Mutations in a minibinder against a riboflavin biosynthesis protein

The target is a riboflavin biosynthesis protein from Verrucomicrobiota.

Target sequence: MNAQAQVVGTGGRALSSRPLHLAIGIFDGVHLGHRAVVESAISSARQCGGAAAVLTFDPHPSRLFRPESPTRLILDAGRRAQRLLALGADAVITQPFTAEYASMEAEAFLPELRRQLPMLAAVYVGENWRFGRARRGDVAMLLASGQAGGVHVFSAPRVSLDGEPISSSRIRALLERGELARANSLLGYNYGCEGIVTPGRQLGRTIGFPTLNIPWAPELVPCLGVYVVRVRAPGDGDWLPAVANYGARPTVETGAEPRLEVHLLTECPFFSGAFLEVEWLRFLRPERRFESLDALRLQLNRDCEAARAEFSLH

Starting binder sequence: ISPFMYIMFLMLDGEPPNKDDIKALKKMIKELSPEERKAIKELLKQAKANGMENLDELIEYVEELEKKD

Here is the predicted structure of the unmutated complex.
Amino acid sequence: MNAQAQVVGTGGRALSSRPLHLAIGIFDGVHLGHRAVVESAISSARQCGGAAAVLTFDPHPSRLFRPESPTRLILDAGRRAQRLLALGADAVITQPFTAEYASMEAEAFLPELRRQLPMLAAVYVGENWRFGRARRGDVAMLLASGQAGGVHVFSAPRVSLDGEPISSSRIRALLERGELARANSLLGYNYGCEGIVTPGRQLGRTIGFPTLNIPWAPELVPCLGVYVVRVRAPGDGDWLPAVANYGARPTVETGAEPRLEVHLLTECPFFSGAFLEVEWLRFLRPERRFESLDALRLQLNRDCEAARAEFSLH
Amino acid sequence: ISPFMYIMFLMLDGEPPNKDDIKALKKMIKELSPEERKAIKELLKQAKANGMENLDELIEYVEELEKKD
Repeated sequence: MNAQAQVVGTGGRALSSRPLHLAIGIFDGVHLGHRAVVESAISSARQCGGAAAVLTFDPHPSRLFRPESPTRLILDAGRRAQRLLALGADAVITQPFTAEYASMEAEAFLPELRRQLPMLAAVYVGENWRFGRARRGDVAMLLASGQAGGVHVFSAPRVSLDGEPISSSRIRALLERGELARANSLLGYNYGCEGIVTPGRQLGRTIGFPTLNIPWAPELVPCLGVYVVRVRAPGDGDWLPAVANYGARPTVETGAEPRLEVHLLTECPFFSGAFLEVEWLRFLRPERRFESLDALRLQLNRDCEAARAEFSLH
Repeated sequence: ISPFMYIMFLMLDGEPPNKDDIKALKKMIKELSPEERKAIKELLKQAKANGMENLDELIEYVEELEKKD
């Protein structure tokens, strides 16, 4: 086991005791295409009595290779690992992508992986690695210098929706543009976040719309604006309907990081210190400046009416 | 920092290089030996044959550097 790698999951010991089927990828967003790759590894492991794991990386390699404009992750490494485990993997291995790791010769990648994971039997990758299935040896050159073979390489078919391949880049662009429903369809789940509630700014309470502040600092910043959301405490709690404002709160504050403030459409059972899950369902409108508190209150009423209509049509 | 490793991760990510990736890769390729440039050209051509887009500019850049060698 690599001493720098973080391993999560109940099957960590299985990595060294059963033939290992390993899905390898960045898996940012854990979208439907990623699911196909990971499920291939899981399915094969179950058929053969092996263990299934996922190897992923943090931070995204672009942080080292182009630090001036790195790729912004949709999911942080912790949330990514949780979603990967939920697919049924026995473990998720997160390799730190450090400058030292990045200096490894590409042909050393698979040999080093086999050294760290002696039970490694098969790797599962996305369609862009398919050339190995058609030509023996091509994948071995790309993944490993070893070529001593003993590790099978499989690629999963590309997953498309509405005739176009699913990709993390498409999802990032959709989220940045406020095309949330489309992003959710490519993800195969509702985009969301989690956090420990702190008090919102008092303006909402003053105008009759009390809010919960959910501190959350995503790398990929979705479109600023007002969203229909649902919230719950983790576990078996019911989802409660809400409206969220994701935006800059311009006052005397420095630092222009957006804030997520949530107004429940029902009586709010949550207090500061509660841990909440937030799922984003629909983009209502971009941020707007208001000439008066009355104008703001009128718009918030319209936002709440739109959100209530969304939930009553279920 | 190895351009081979980064191309490997673009292939794992299943996404073509963007403009910033291409700029960064050109810088890294310029520092490679002639033997390494031949190897990375073959890797780029392999990735293109497998359907990765946006690789022509990089392949052409390697070929330009080979003419100067």

All structures and outcomes here are computed predictions, and none has been confirmed by experiment.

With I1L, M8I and M11Q in the binder, predicted affinity improves. At the N-terminus, L1 keeps target F65 and adds L64 and a backbone hydrogen bond to S103. In helix 1, I8 trades target F109 for A106 while staying on W129. Q11 also stays on W129 but loses methionine's backbone bond to it and the F131 contact. Binder E15 loses its salt bridge to target R172. Better N-terminal anchoring may outweigh these losses, though no mutation is isolated. This variant becomes the incumbent.

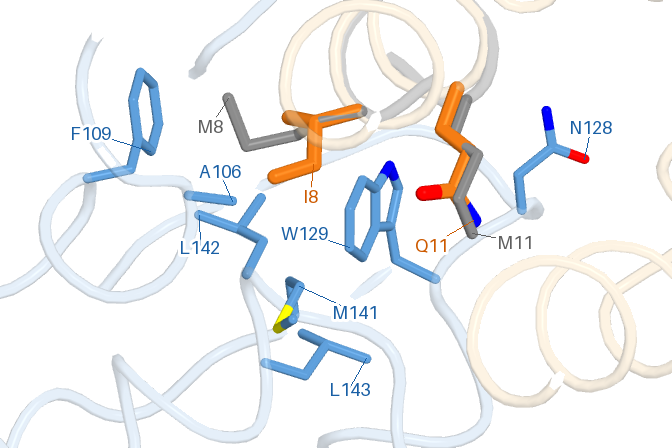
M8I and M11Q, with old side chains gray, new ones orange and target residues, including A106, F109 and W129, blue. In every panel, a dashed line is a polar contact in that particular model; the discussion ignores those that don't recur across predictions.

For the M5N, D21Y and A49E variant, binding is expected to fall far below the incumbent's. Binder M5 lies against target M104 and A106, D21 in helix 2 pairs with target R66, and A49 in helix 3 only grazes the surface. The variant cannot be placed reliably, plausibly because it removes a hydrophobic contact and a salt bridge together.

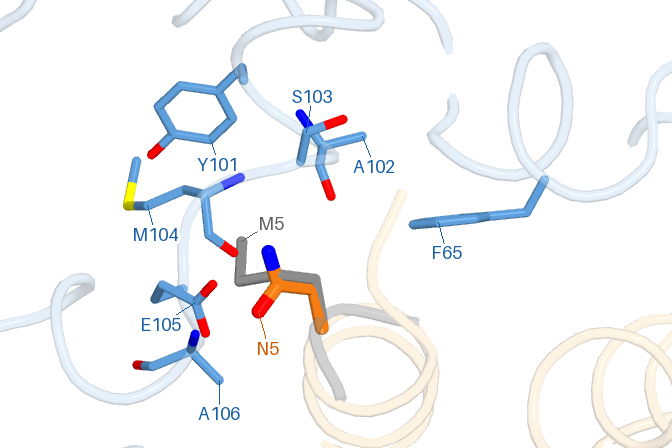
M5N laid onto the earlier pose, near target M104 and A106.

Once E15R, D20Y and L43K are in the sequence, predicted affinity is much lower, and no dependable pose emerges. Binder E15, in the loop after helix 1, hydrogen-bonds to the backbone of target S168 and S169, an arrangement that should suit a carboxylate better than arginine. The variant also replaces D20, which bonds to target S69, and puts a charge where L43 meets target A140.

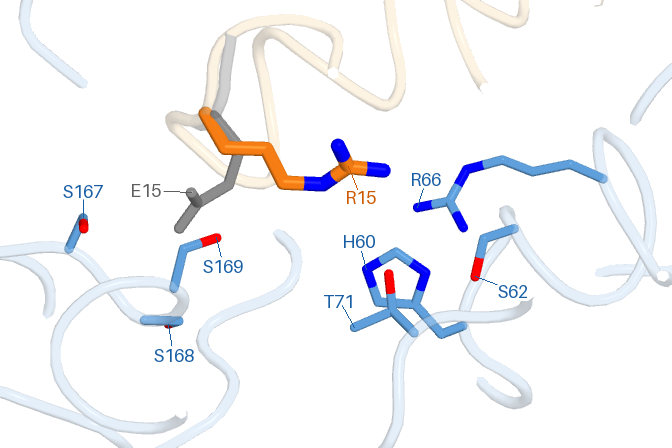
E15R laid onto the earlier pose, near target S167, S168 and S169.

Modelled binding under Y6W, E15T and N50W is severely impaired. Threonine is probably too short to reproduce E15's bonds. The tryptophans add bulk where Y6 rests on target F65 and where N50, in helix 3, bonds to the backbone of target N128. With the pose uncertain, these remain inferences.

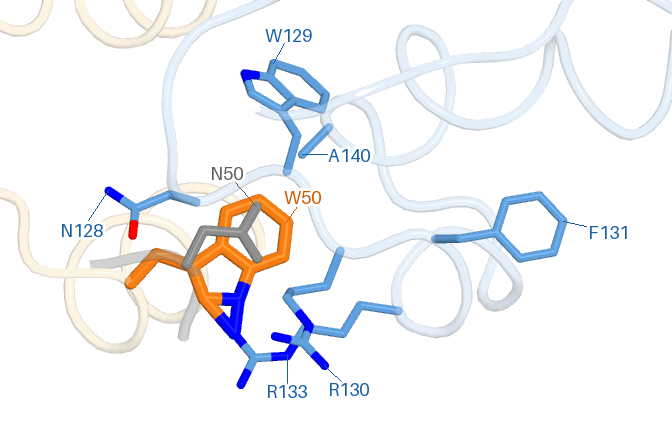
N50W with target N128, R130 and F131.

If the binder takes M5Q, Y6W and E42I, the complex is predicted to form far less readily. Q5 exchanges methionine's packing for contact with target A102 and a bond to the M104 backbone. W6 spreads across target P61, S62 and F65, while position 42 makes no steady contact either way. Binder D13 loses its bond to target H60, and D21 its packing on R66. The new contacts apparently do not repay those lost.

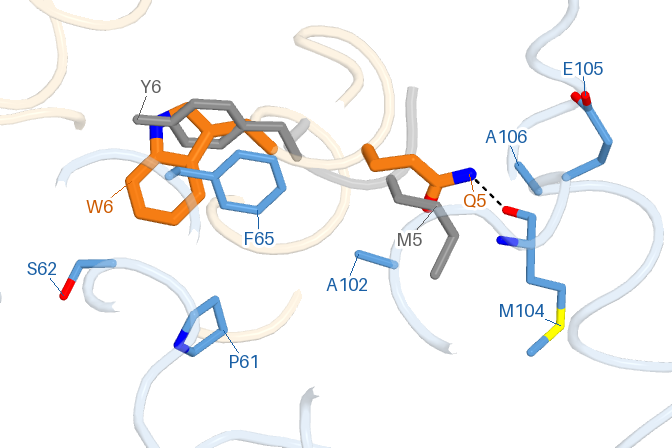
M5Q and Y6W with target P61, F65, A102 and M104.

S2A, Y6E and N50S put predicted affinity well below the incumbent's, with no trustworthy pose. Binder S2 bonds to target A102 through its backbone, which alanine could also do. Likelier liabilities are the charge replacing Y6's ring beside target F65, and the shortening of N50, which touches target N128 and F131.

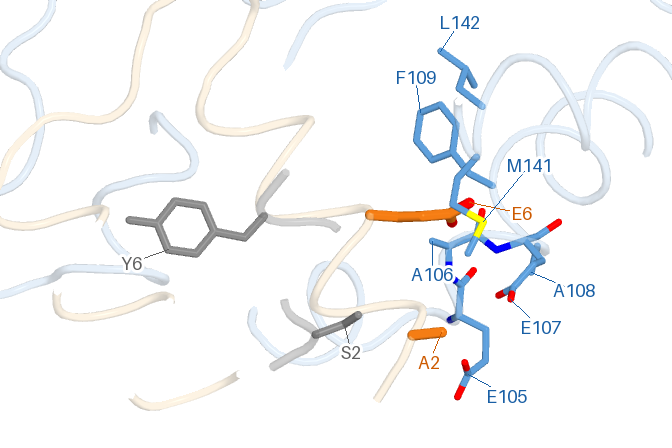
Y6E and S2A laid onto the earlier pose, with target A106, F109 and L142.

With Q11F, N18H and A49G, binding is expected to decrease relative to the incumbent. F11 keeps target W129 and adds N128, and binder L12 gains a backbone bond to target I26. Loop position 18 loses a glancing contact with target R66, as does position 49 with R130 and F131. These contacts do not readily explain the decline.

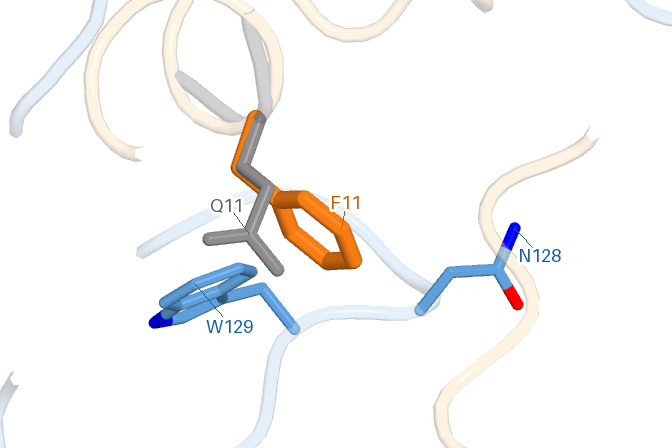
Q11F with target N128 and W129.

Once I7M, F9M and Q46S are in place, predicted affinity is higher. In helix 1, M7 has no steady partner, and flexible M9 keeps target F57, P61 and F97 while releasing Y101. In helix 3, Q46 only brushed target A140, whereas S46 meets R135 and hydrogen-bonds to D138. Binder F4 gains target R136 and G137, and M5 trades A106 for Y101. The helices may seat better, although the credit cannot be divided. All three mutations are carried forward in the new incumbent.

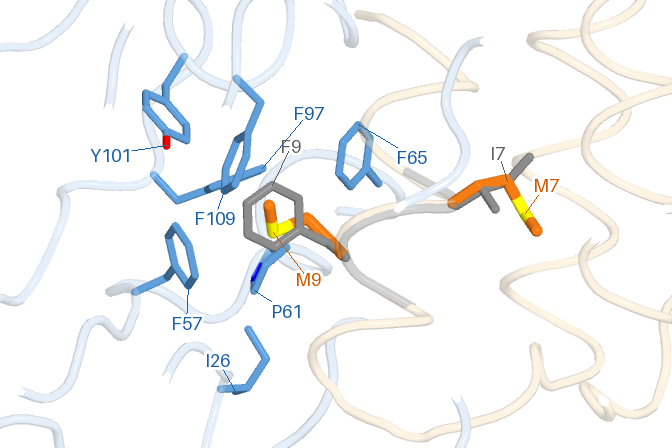
F9M and I7M with target F57, P61, F97 and Y101.

Computed binding under F4Y, D13L and N50Y is greatly impaired. In helix 1, Y4 leaves target R136 and G137 for A106, and L13 touches I26 and H60 but cannot make aspartate's hydrogen bond to the histidine. Y50 shifts from target R130 to F131. Binder L1 and S2 both lose their backbone bonds, suggesting a loosened N-terminus.

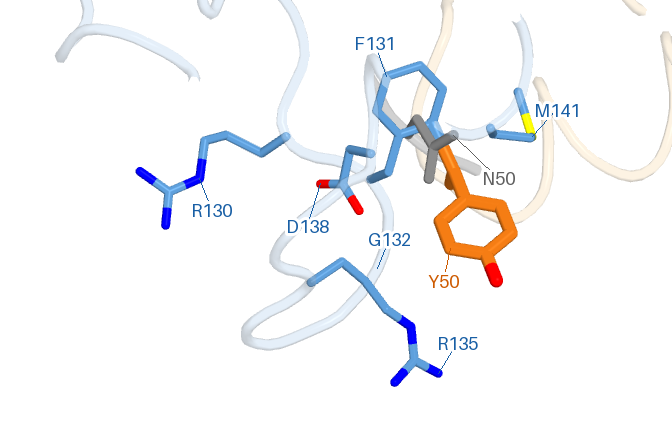
N50Y with target R130, F131 and R135.

With S2Q, E15L and N18D, the complex is expected to form much less readily, and its geometry is uncertain. Position 2 contributes through its backbone and N18 hardly reaches target R66, so suspicion falls on E15L. Leucine's side chain cannot accept hydrogen bonds from target S168 and S169.

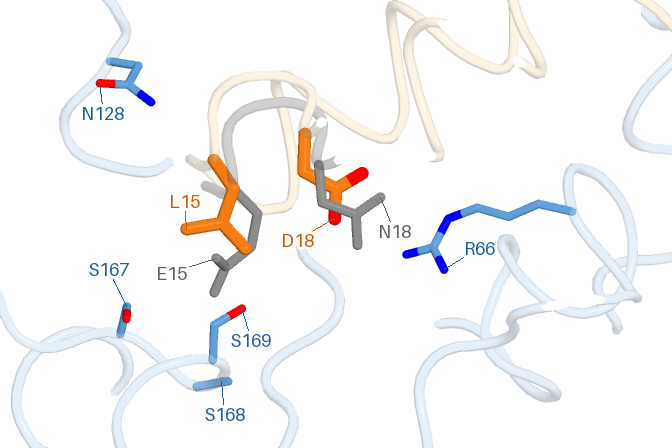
E15L and N18D with target R66, S168 and S169.

Predicted affinity for F4Y, M5I and I8L is badly compromised. Y4 again moves to target A106. Branched I5 exchanges target Y101 and F109 for F97 and A106, while L8 meets F109 instead of A106, G137 and L142. The bonds from binder L1 to target S103 and from Q11 to V139 disappear. Hydrophobicity alone seems insufficient on this face of helix 1, where shape probably matters too.

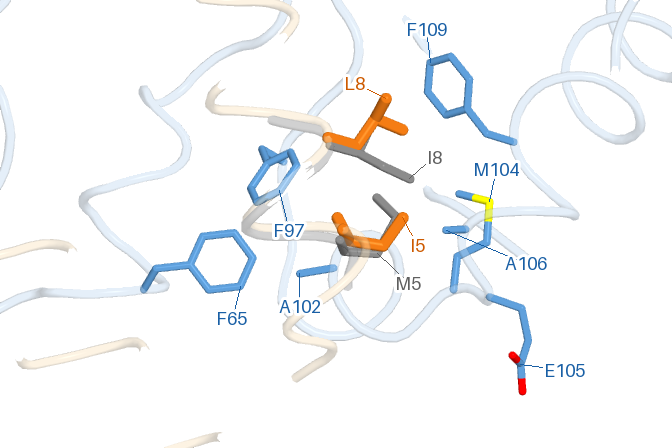
M5I and I8L with target F97, M104, A106 and F109.

For the D13L, N18W and D20Y variant, binding is expected to drop sharply. No reliable pose results, but the mutations remove the carboxylates that bond to target H60 and S69, and add a large ring near R66. These polar sites may prefer compact hydrogen-bonding partners.

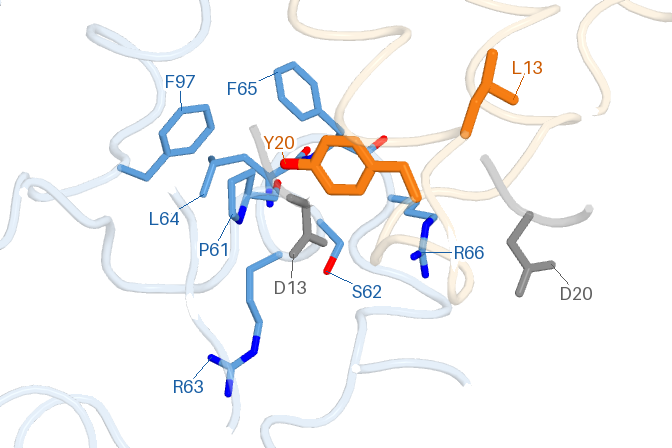
D13L and D20Y laid onto the earlier pose, with target P61, F65 and R66.

Once Q11M, D21S and M28F are introduced, predicted affinity is lower. In the incumbent, Q11 now bonds to target D138 and the V139 backbone; methionine gives these up and returns to W129. In helix 2, S21 reduces the salt bridge with target R66 to a hydrogen bond, and F28 stays on F65. The N-terminal backbone bonds also go, so weaker polar anchoring is a plausible cause.

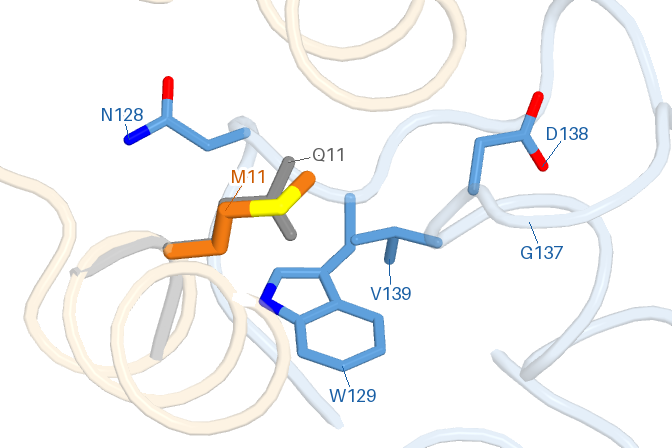
Q11M with target W129, D138 and V139.

Modelled binding under Y6W, D21N and E42Q is heavily impaired, leaving no convincing pose. Binder E42 scarcely reaches target R135, so the larger ring beside target F65 and the lost charge opposite R66 are likelier explanations.

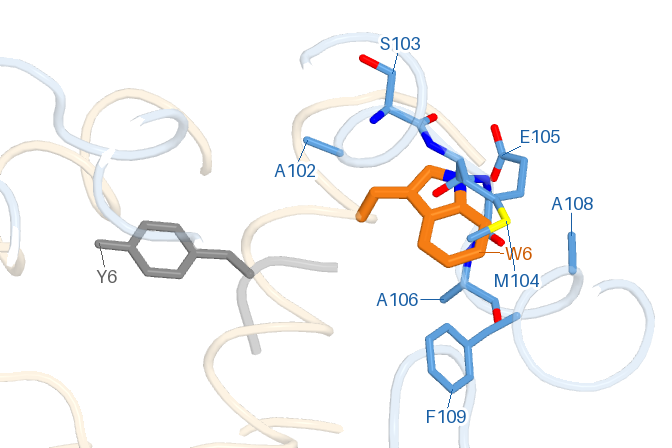
Y6W laid onto the earlier pose, with target A102, M104 and F109.

If the binder takes M5E, D20N and E36Y, the complex is predicted to form far less readily. Its placement is uncertain, but E5 would bring a charge among target Y101, A102, M104 and F109, where burial should be costly. N20 removes a charge beside target R66, while position 36 in helix 3 only skims R136.

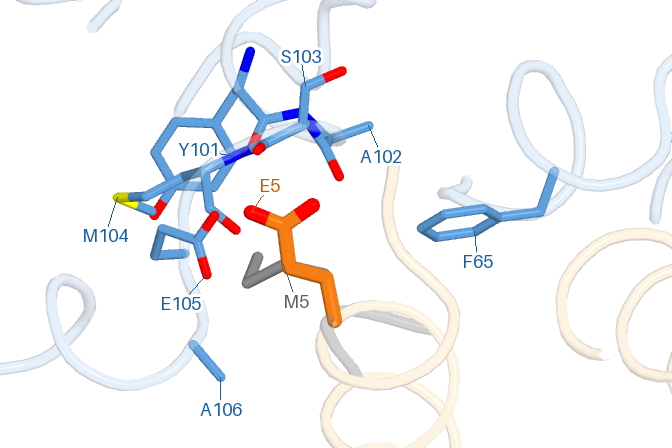
M5E laid onto the earlier pose, near target Y101, A102 and M104.

Predicted affinity for F4R, D13F and L43F is much reduced, again without a dependable pose. R4 would put a positive charge beside target R136, F13 cannot keep the bond to H60, and F43 may crowd G137 and D138. Any of these could contribute.

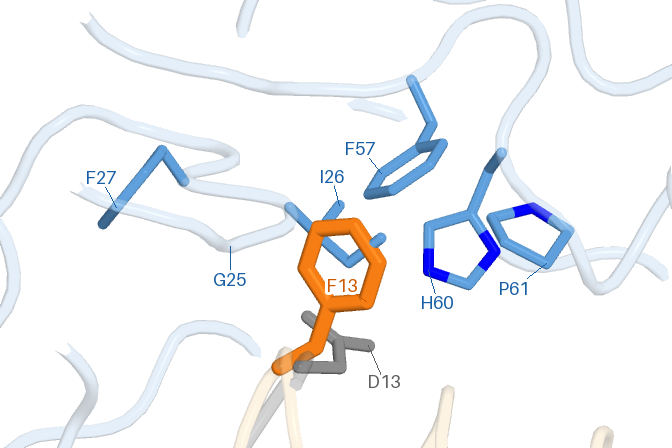
D13F laid onto the earlier pose, near target I26, F57 and H60.

The best design therefore carries I1L, I7M, M8I, F9M, M11Q and Q46S. It is predicted to bind far better than the start, through a confidently modelled interface.

Final binder sequence: LSPFMYMIMLQLDGEPPNKDDIKALKKMIKELSPEERKAIKELLKSAKANGMENLDELIEYVEELEKKD

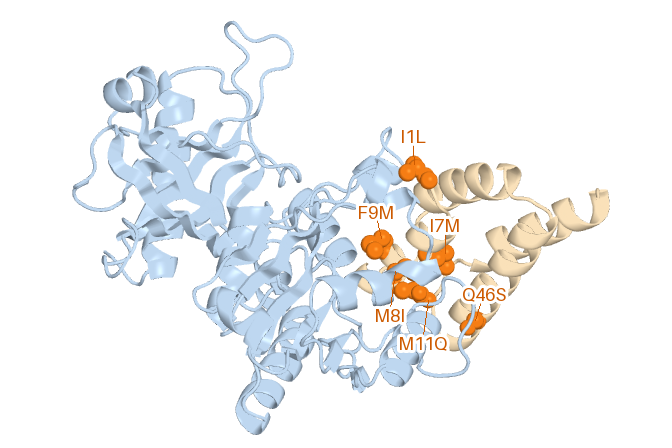
The whole final complex, with the target pale blue, the binder pale orange and side chains that differ from the start as orange spheres.

The predictions favor a closely fitted hydrophobic face on binder helix 1: F4 against target R136 and G137, M5 among Y101, M104 and F109, Y6 on F65, I8 against A106 and L142, M9 on F57, P61 and F97, and L12 on I24. Just before it, binder L1 and S2 make backbone bonds to target S103 and A102.

Around that face, they favor carboxylates at binder D13, E15, D20 and D21, facing target H60, S168/S169, S69 and R66 respectively, and neutral hydrogen-bonding side chains at binder Q11 and S46 near target D138. They disfavor replacing those acids, putting polar or branched residues at binder position 5, tyrosine or arginine at 4, tryptophan or glutamate at 6, and aromatics or serine at 50. Because every variant combines mutations, each of these preferences is an inference from the pattern across variants.